Q: What is the target?

A: It is the regulatory protein LuxR from Enterobacteriaceae, possibly just one domain of it.

Q: The binder is a 75-residue minibinder, and these are the sequences.

Target: MRDAQFLYIHTDSFFREFNPSPGDVIVLNITNANVFSHIMSHFALVYCRLIIMLPPQLTEKSGGKCLFPVFITDSINIHGLISYMIKAASAPVAFKKASVKEINLFKYVGHGYSVAELSCLMNIHEKSVYQIRRERLMKYGFRTQHPLAFLMSRDILNVSRVST

Starting binder: MKEKKELAAIIRKFNIRIDISAEKFLKKIKKRKKKNGDKRISAAEKISLAFMILAKAYPEGGDSAEKLLDDIDKL

Folding the sequences together gives this model.
Amino acid sequence: MRDAQFLYIHTDSFFREFNPSPGDVIVLNITNANVFSHIMSHFALVYCRLIIMLPPQLTEKSGGKCLFPVFITDSINIHGLISYMIKAASAPVAFKKASVKEINLFKYVGHGYSVAELSCLMNIHEKSVYQIRRERLMKYGFRTQHPLAFLMSRDILNVSRVST
Amino acid sequence: MKEKKELAAIIRKFNIRIDISAEKFLKKIKKRKKKNGDKRISAAEKISLAFMILAKAYPEGGDSAEKLLDDIDKL
Repeated sequence: MRDAQFLYIHTDSFFREFNPSPGDVIVLNITNANVFSHIMSHFALVYCRLIIMLPPQLTEKSGGKCLFPVFITDSINIHGLISYMIKAASAPVAFKKASVKEINLFKYVGHGYSVAELSCLMNIHEKSVYQIRRERLMKYGFRTQHPLAFLMSRDILNVSRVST
Repeated sequence: MKEKKELAAIIRKFNIRIDISAEKFLKKIKKRKKKNGDKRISAAEKISLAFMILAKAYPEGGDSAEKLLDDIDKL
């Protein structure tokens, strides 16, 4: 078992095999949805300290309400970035498992289901569909209900299902 | 707890690899900014500089990391 490492993955390019290990601090700067989904398919990420950097139009401010993953704006100054990296490296790995209801709801996002369809499929009120979606985006610190924010949330929630 | 102590613990706990000297990297950024007239450093450059600062903090006594931070602030 190797020592934990700082890893980063940035937009559009990926020449090395991505092979995360438990305890790694991983800095992601990816806004391509397909590349993001590919990275998130590695379930070992639940054992990692994940920092996700986003352009300002996707995030309100650095530091959503989750311990990991931590969402920060890519406009953050270097002092702030170092502070988050130190804090991440010092914190225990704590990748919270989301509820089955939340995971399933976001799974259908990529299929284009309407709120009415989701309400019917999951046998919950439409207000609950809106509330679950809004609360998850707020926990991650996303600025608005941008389509990319929903897809990213889906992928992270799917990874979280293997956490305990 | 002081930032320098936390940085030292991070260096000892994590394997941080640096392929290019901080001085050479800063010069490369300055040349790019001059050539393009672009005042900003990219997110990728920012992350690379953050790694370099973390790597310098302990083995070189922390003063080296503070000097690098000062040099970055002057970009």

Where is the site?

A: It spans a target helix carrying I78, H79, I82, M85, I86 and A89, and neighboring strands carrying F6, Y8, V27 and M53. The structures are models, so every effect on binding is computed rather than measured. Edits always name binder residues, and the best design so far serves as the parent sequence.

Q: What does A44Q/S48F do?

A: It is predicted to bind more weakly, with no reliable pose. In the binder's third helix, A44 has no lasting contact and S48 only grazes target Y8. The larger side chains may crowd the strands, but their effects cannot be separated.

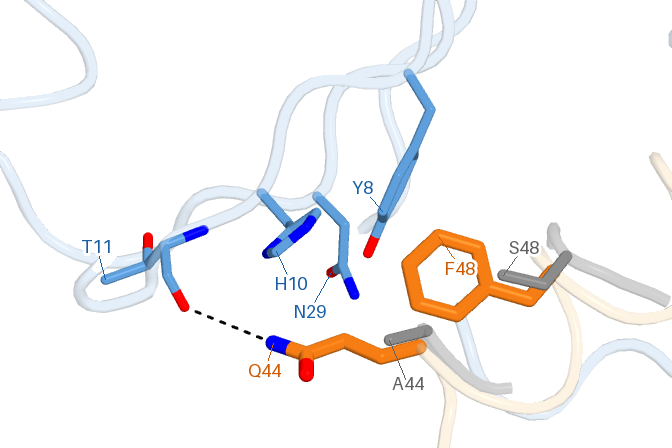
A44Q/S48F near target Y8 and H10, with old side chains gray, new ones orange and target residues blue. Only one of the repeated predictions is pictured each time, with dashes for its possible hydrogen bonds; a bond that most other predictions lack is treated as absent in the text.

Q: And K13E/S48T?

A: Predicted binding is about unchanged, so the parent sequence stays. The binder's loop residue K13 lies near the like charge of target R49. Glutamate removes that pairing but finds no steady partner, and neither does T48. Binder F14 also loses contact with target F6 and V25.

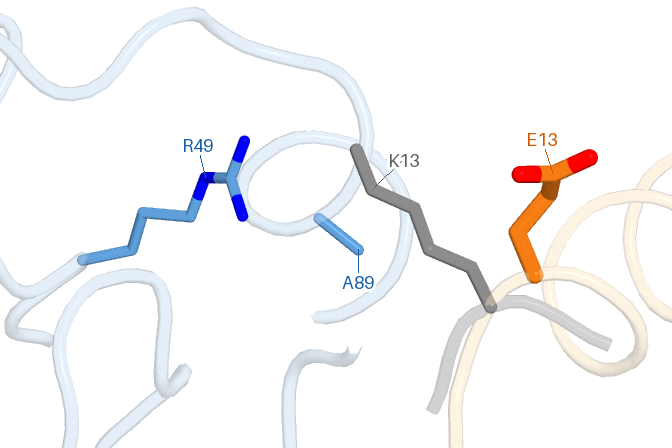
K13E near target R49 and A89.

Q: How does A43F/I53S fare?

A: The calculation disfavors it, and the pose is uncertain. In the third helix, A43 just brushes target N29 and D74, while I53 rests against target I78 and I82. A ring may not fit at the former position, and serine offers little hydrophobic surface at the latter.

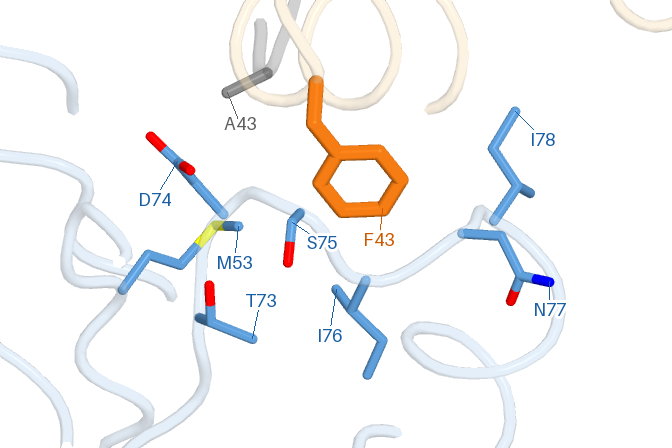
A43F near target M53, D74 and I76.

Q: What about K46Y/F51G?

A: This is a poorer predicted binder, with no dependable pose. Binder K46 hydrogen-bonds to the backbone of target D74 and I76, while binder F51 covers target F6, L7, Y8 and M85. Tyrosine lacks lysine's flexible, charged tip, and glycine removes the ring and may loosen the third helix.

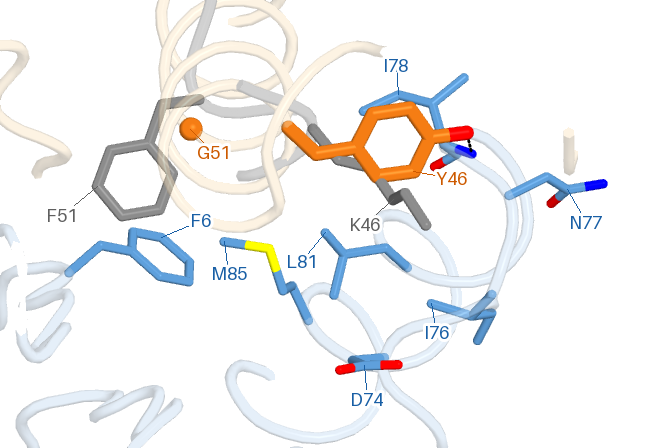
K46Y/F51G near target F6, D74, I76 and M85.

Q: And K46F/I72T?

A: Weaker binding is predicted, and the model cannot place the variant with confidence. Phenylalanine cannot make lysine's hydrogen bonds, and threonine is smaller and more polar than the fourth-helix I72 that meets target I78. Both variants at position 46 suggest that the lysine matters, though neither isolates it.

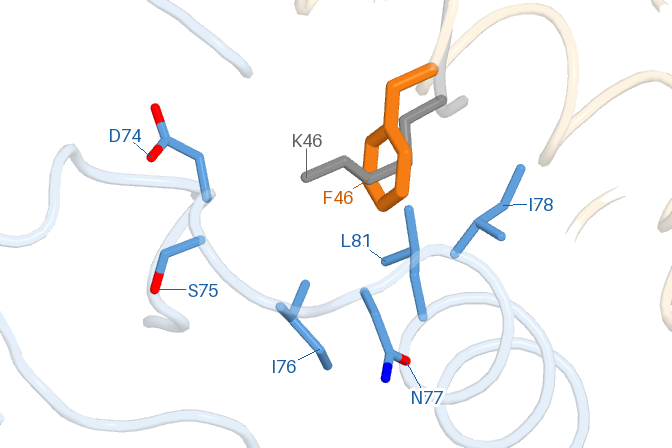
K46F near target D74, I76 and L81.

Q: What happens with E3I/I47V?

A: It is predicted to bind more tightly and becomes the parent sequence. Position 3, in the first helix, has no steady contact before or after. V47 keeps isoleucine's contacts with target Y8, V27 and M53 and adds L81, while binder A44 now meets target Y8. The smaller side chain may seat the third helix better, although either edit could be responsible.

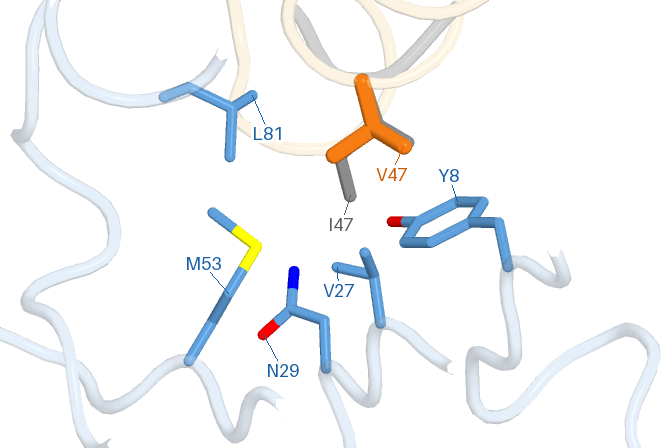
I47V among target Y8, V27, M53 and L81.

Q: How about I18L/F51A?

A: The calculation rates it about level with the parent sequence, which is retained. Loop position 18 makes no lasting contact either way. A51 keeps only target F6 from the ring's partners, while binder A50 gains target M85 and binder I3 gains target H79. These may compensate, so the ring appears dispensable here.

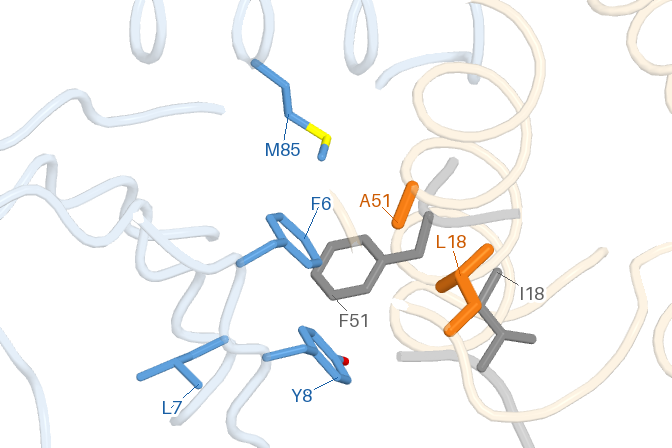
F51A/I18L, with target F6, L7, Y8 and M85.

Q: And A43G/F51Y?

A: This variant is disfavored by the calculation. G43 skims the target just as alanine does. Y51 keeps the ring's contacts and adds hydrogen bonds to the backbone of target L7 and Y8, while binder A44 loses target Y8. Burying a hydroxyl may cost more than those bonds return, or glycine may weaken the helix.

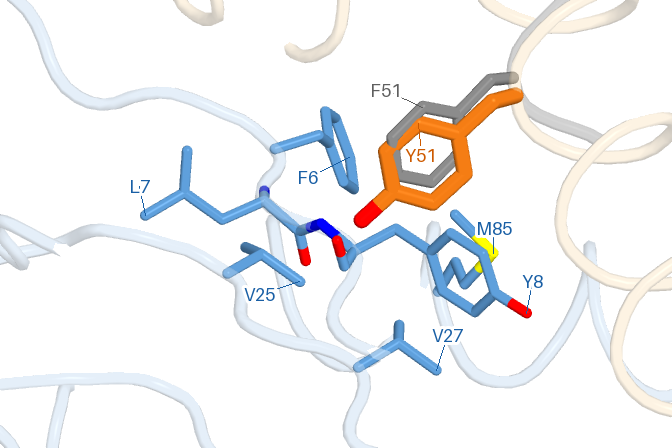
F51Y near target F6, L7, Y8 and M85.

Q: What does R17K/A44Q give?

A: It gives a far better predicted binder, and both edits enter the parent sequence. Loop position 17 only grazes target Q5 with either side chain. Where A44 meets target Y8, Q44 also reaches target H10 and hydrogen-bonds to it. That bond is a plausible source of the gain, though not an isolated one. It also casts suspicion on S48F in the earlier A44Q variant.

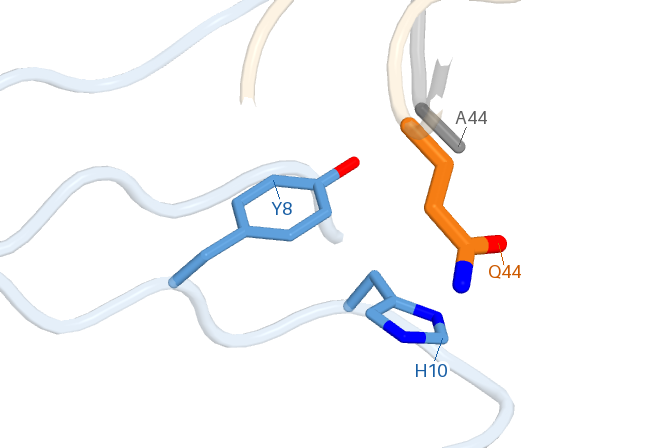
A44Q beside target Y8 and H10.

Q: What about V47L/L54R?

A: Predicted binding is much weaker, and no trustworthy pose emerges. Binder V47 sits against target Y8 and M53, and binder L54 against target F6, M85 and I86. Arginine would bring a charge into that hydrophobic patch, and leucine changes the shape offered to the strands.

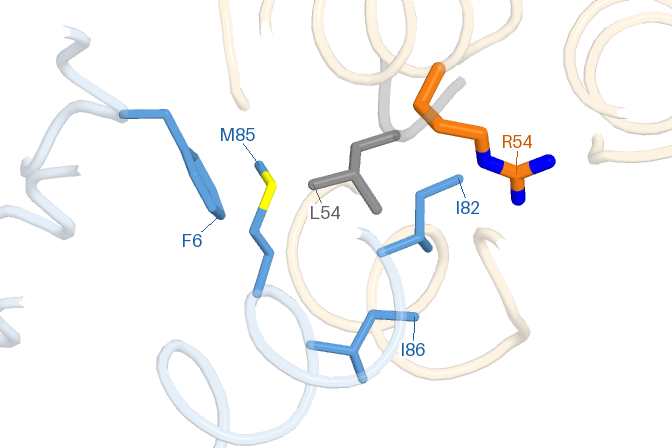
L54R laid onto the earlier pose, near target F6, M85 and I86.

Q: And A50S/F51Q?

A: The calculation strongly disfavors it and leaves its placement in doubt. Binder A50 touches target L81 and M85, next to the patch covered by binder F51. Both replacements are polar, and probably shed water here without adequate compensation.

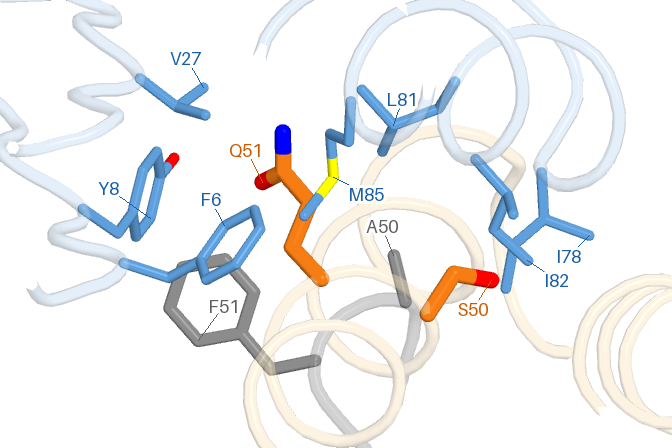
A50S/F51Q laid onto the earlier pose, near target F6, Y8, L81 and M85.

Q: How does I10E/F51S compare?

A: It is predicted to bind more weakly. The binder's loop residue I10 lies against target A89 and S90, which glutamate hardly reaches. S51 gives up the ring's contacts and only brushes target M85. Since alanine is tolerated at 51, polarity or the loss at position 10 seems a likelier cause than size alone.

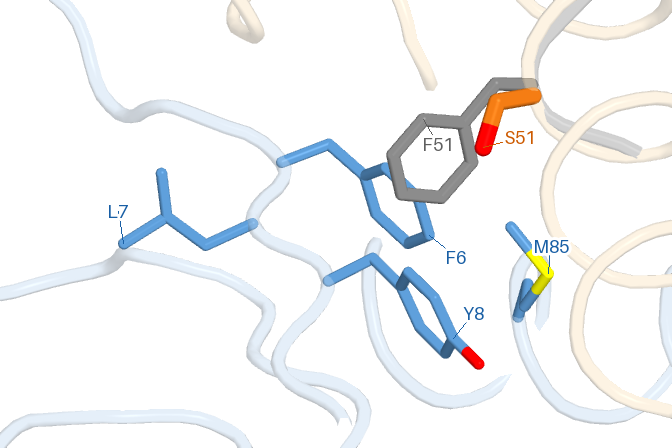
F51S near target F6, L7, Y8 and M85.

Q: What of L7N/F14I?

A: A poorer predicted binder results. In the first helix, N7 still touches target I86, but with a polar group in place of leucine. In the loop, I14 keeps target Q5, F6 and A89 but loses A4 and V25, suggesting that the broader ring fills this spot better.

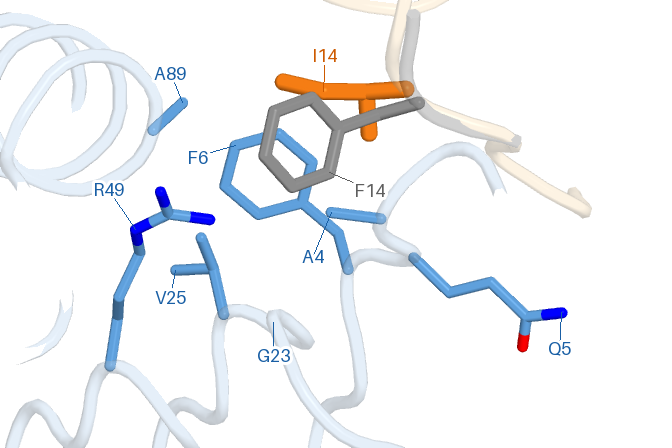
F14I near target A4, F6, V25 and A89.

Q: And I10F/I53V?

A: The calculation favors it, and it becomes the parent sequence. Binder position 10 trades target S90 for I86 while keeping A89, giving the ring a more hydrophobic setting. V53 preserves the contact with target I82. Binder I3 also settles against target H79, I82 and S83, so the gain may involve the first helix too.

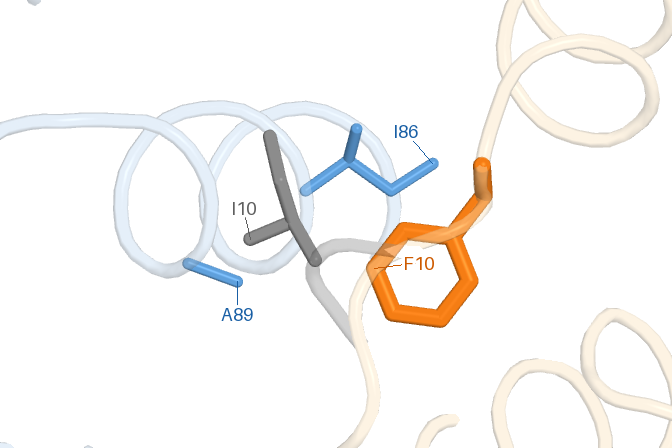
I10F near target I86 and A89, with the old binder laid onto the new pose.

Q: What does R12L/I72L do?

A: Much weaker binding is predicted. The binder's loop residue R12 hydrogen-bonds to the backbone of target A89, despite lying near positive target R49, whereas leucine makes no steady contact. L72 still meets target I78. Binder I3 loses target H79 and S83, and binder E6 loses its hydrogen bond to target S83, so arginine may help hold this end in place.

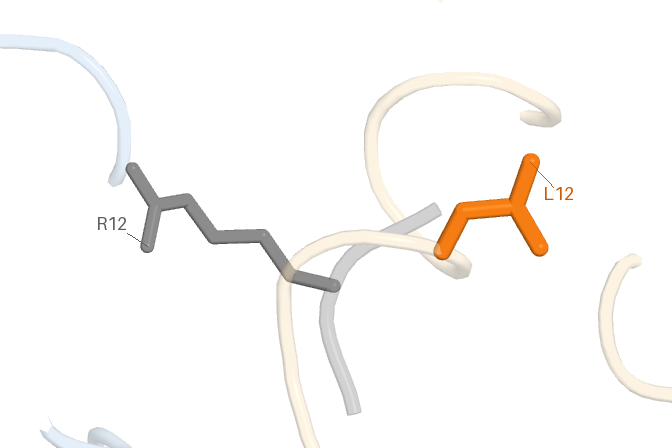
R12L, with the old binder laid onto the new pose and no target residue near enough to draw.

Q: How about L49R/D73H?

A: This is a far poorer predicted binder, without a credible pose. Binder L49 leans on target I78 from the third helix, and binder D73 hydrogen-bonds to target H79 from the fourth. Arginine puts a charge by a hydrophobic partner, and histidine may not reproduce aspartate's bond.

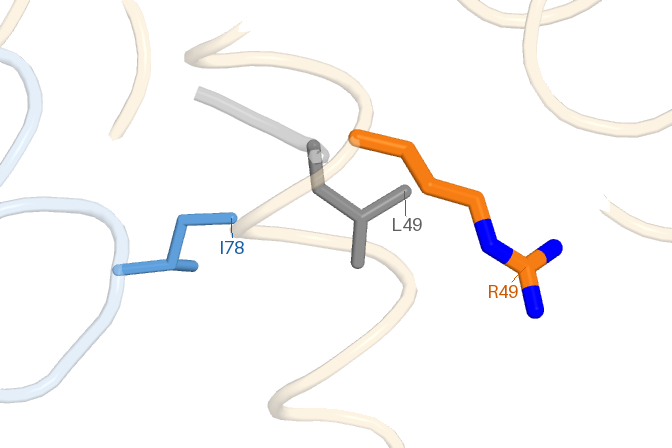
L49R laid onto the earlier pose, beside target I78.

Q: And K13R/L49E?

A: It is heavily disfavored by the calculation, and its pose is unresolved. Binder K13 now forms a salt bridge with target D3, which arginine could in principle preserve. That makes glutamate beside target I78 the likelier problem, consistent with the other charged variant at 49.

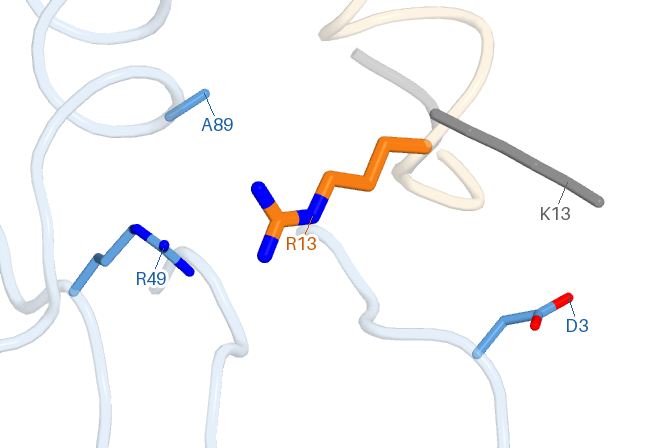
K13R near target D3, R49 and A89.

Q: What happens with V47L/F51Y?

A: It is predicted to bind much more weakly. L47 keeps target Y8 and M53 and adds V27, but Y51 holds only target F6 and Y8, losing L7, V27 and M85. Binder K13 also loses its salt bridge. Enlarging both neighbors may shift the third helix out of its fit.

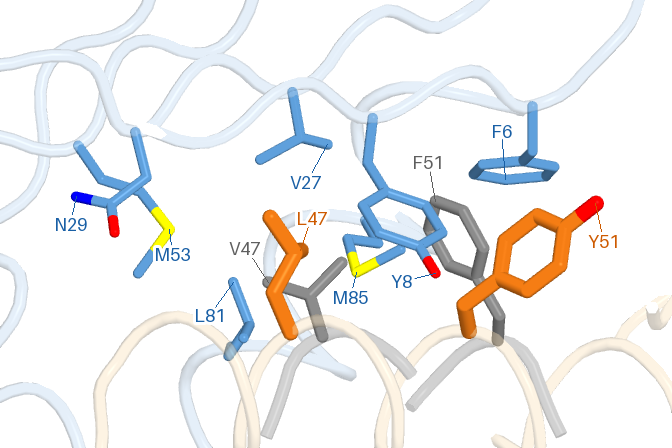
V47L/F51Y near target F6, Y8, V27, M53 and M85.

Q: And K13A/L54F?

A: The calculation strongly disfavors it and offers no convincing pose. Alanine cannot form the salt bridge with target D3, and phenylalanine may be too bulky for leucine's place among target F6, M85 and I86. Either could account for the loss.

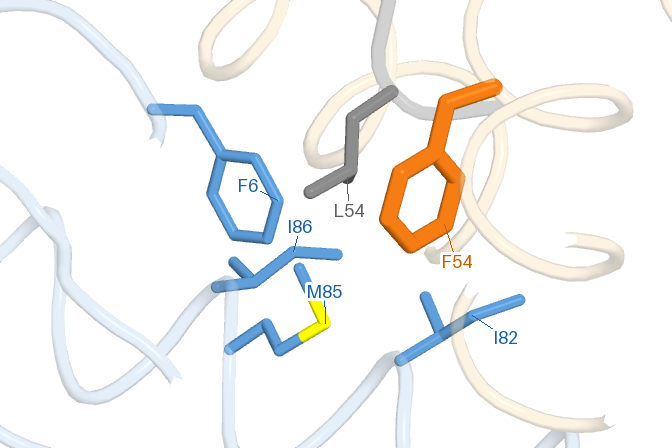
L54F near target F6, I82, M85 and I86.

Q: Which design is best overall?

A: The one carrying E3I/I10F/R17K/A44Q/I47V/I53V. It is predicted to bind far more tightly than the start, with a confidently modeled interface.

Its sequence: MKIKKELAAFIRKFNIKIDISAEKFLKKIKKRKKKNGDKRISAQEKVSLAFMVLAKAYPEGGDSAEKLLDDIDKL

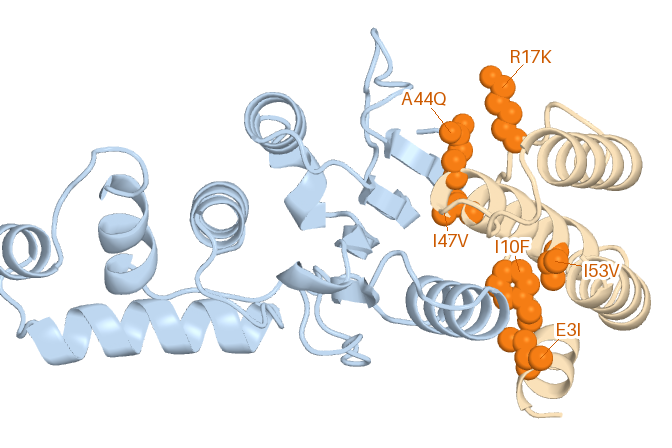
The final complex, with the target pale blue, the binder pale orange and the changed side chains as orange spheres.

Q: What does this target want from a binder?

A: The predictions favor a nonpolar third-helix face, with valine at 47 and 53, leucine at 49 and 54, and alanine at 50, covering target F6, Y8, I78, I82 and M85. Binder position 51 suits phenylalanine but tolerates alanine. Binder I3, L7, F10 and F14 extend this hydrophobic surface along the target helix and onto the strands.

Around the rim, they favor polar partners: binder Q44 for target H10, K46 for the target backbone at D74 and I76, R12 for the target backbone at A89, and D73 for target H79. Binder K13 pairs with target D3, though an earlier parent sequence tolerates its replacement.

They disfavor variants with charge at binder 49 or 54, polar groups at 50 or 51, or rings at 43, 46, 48 or 54. Because the edits come in pairs, each single-position preference remains an inference.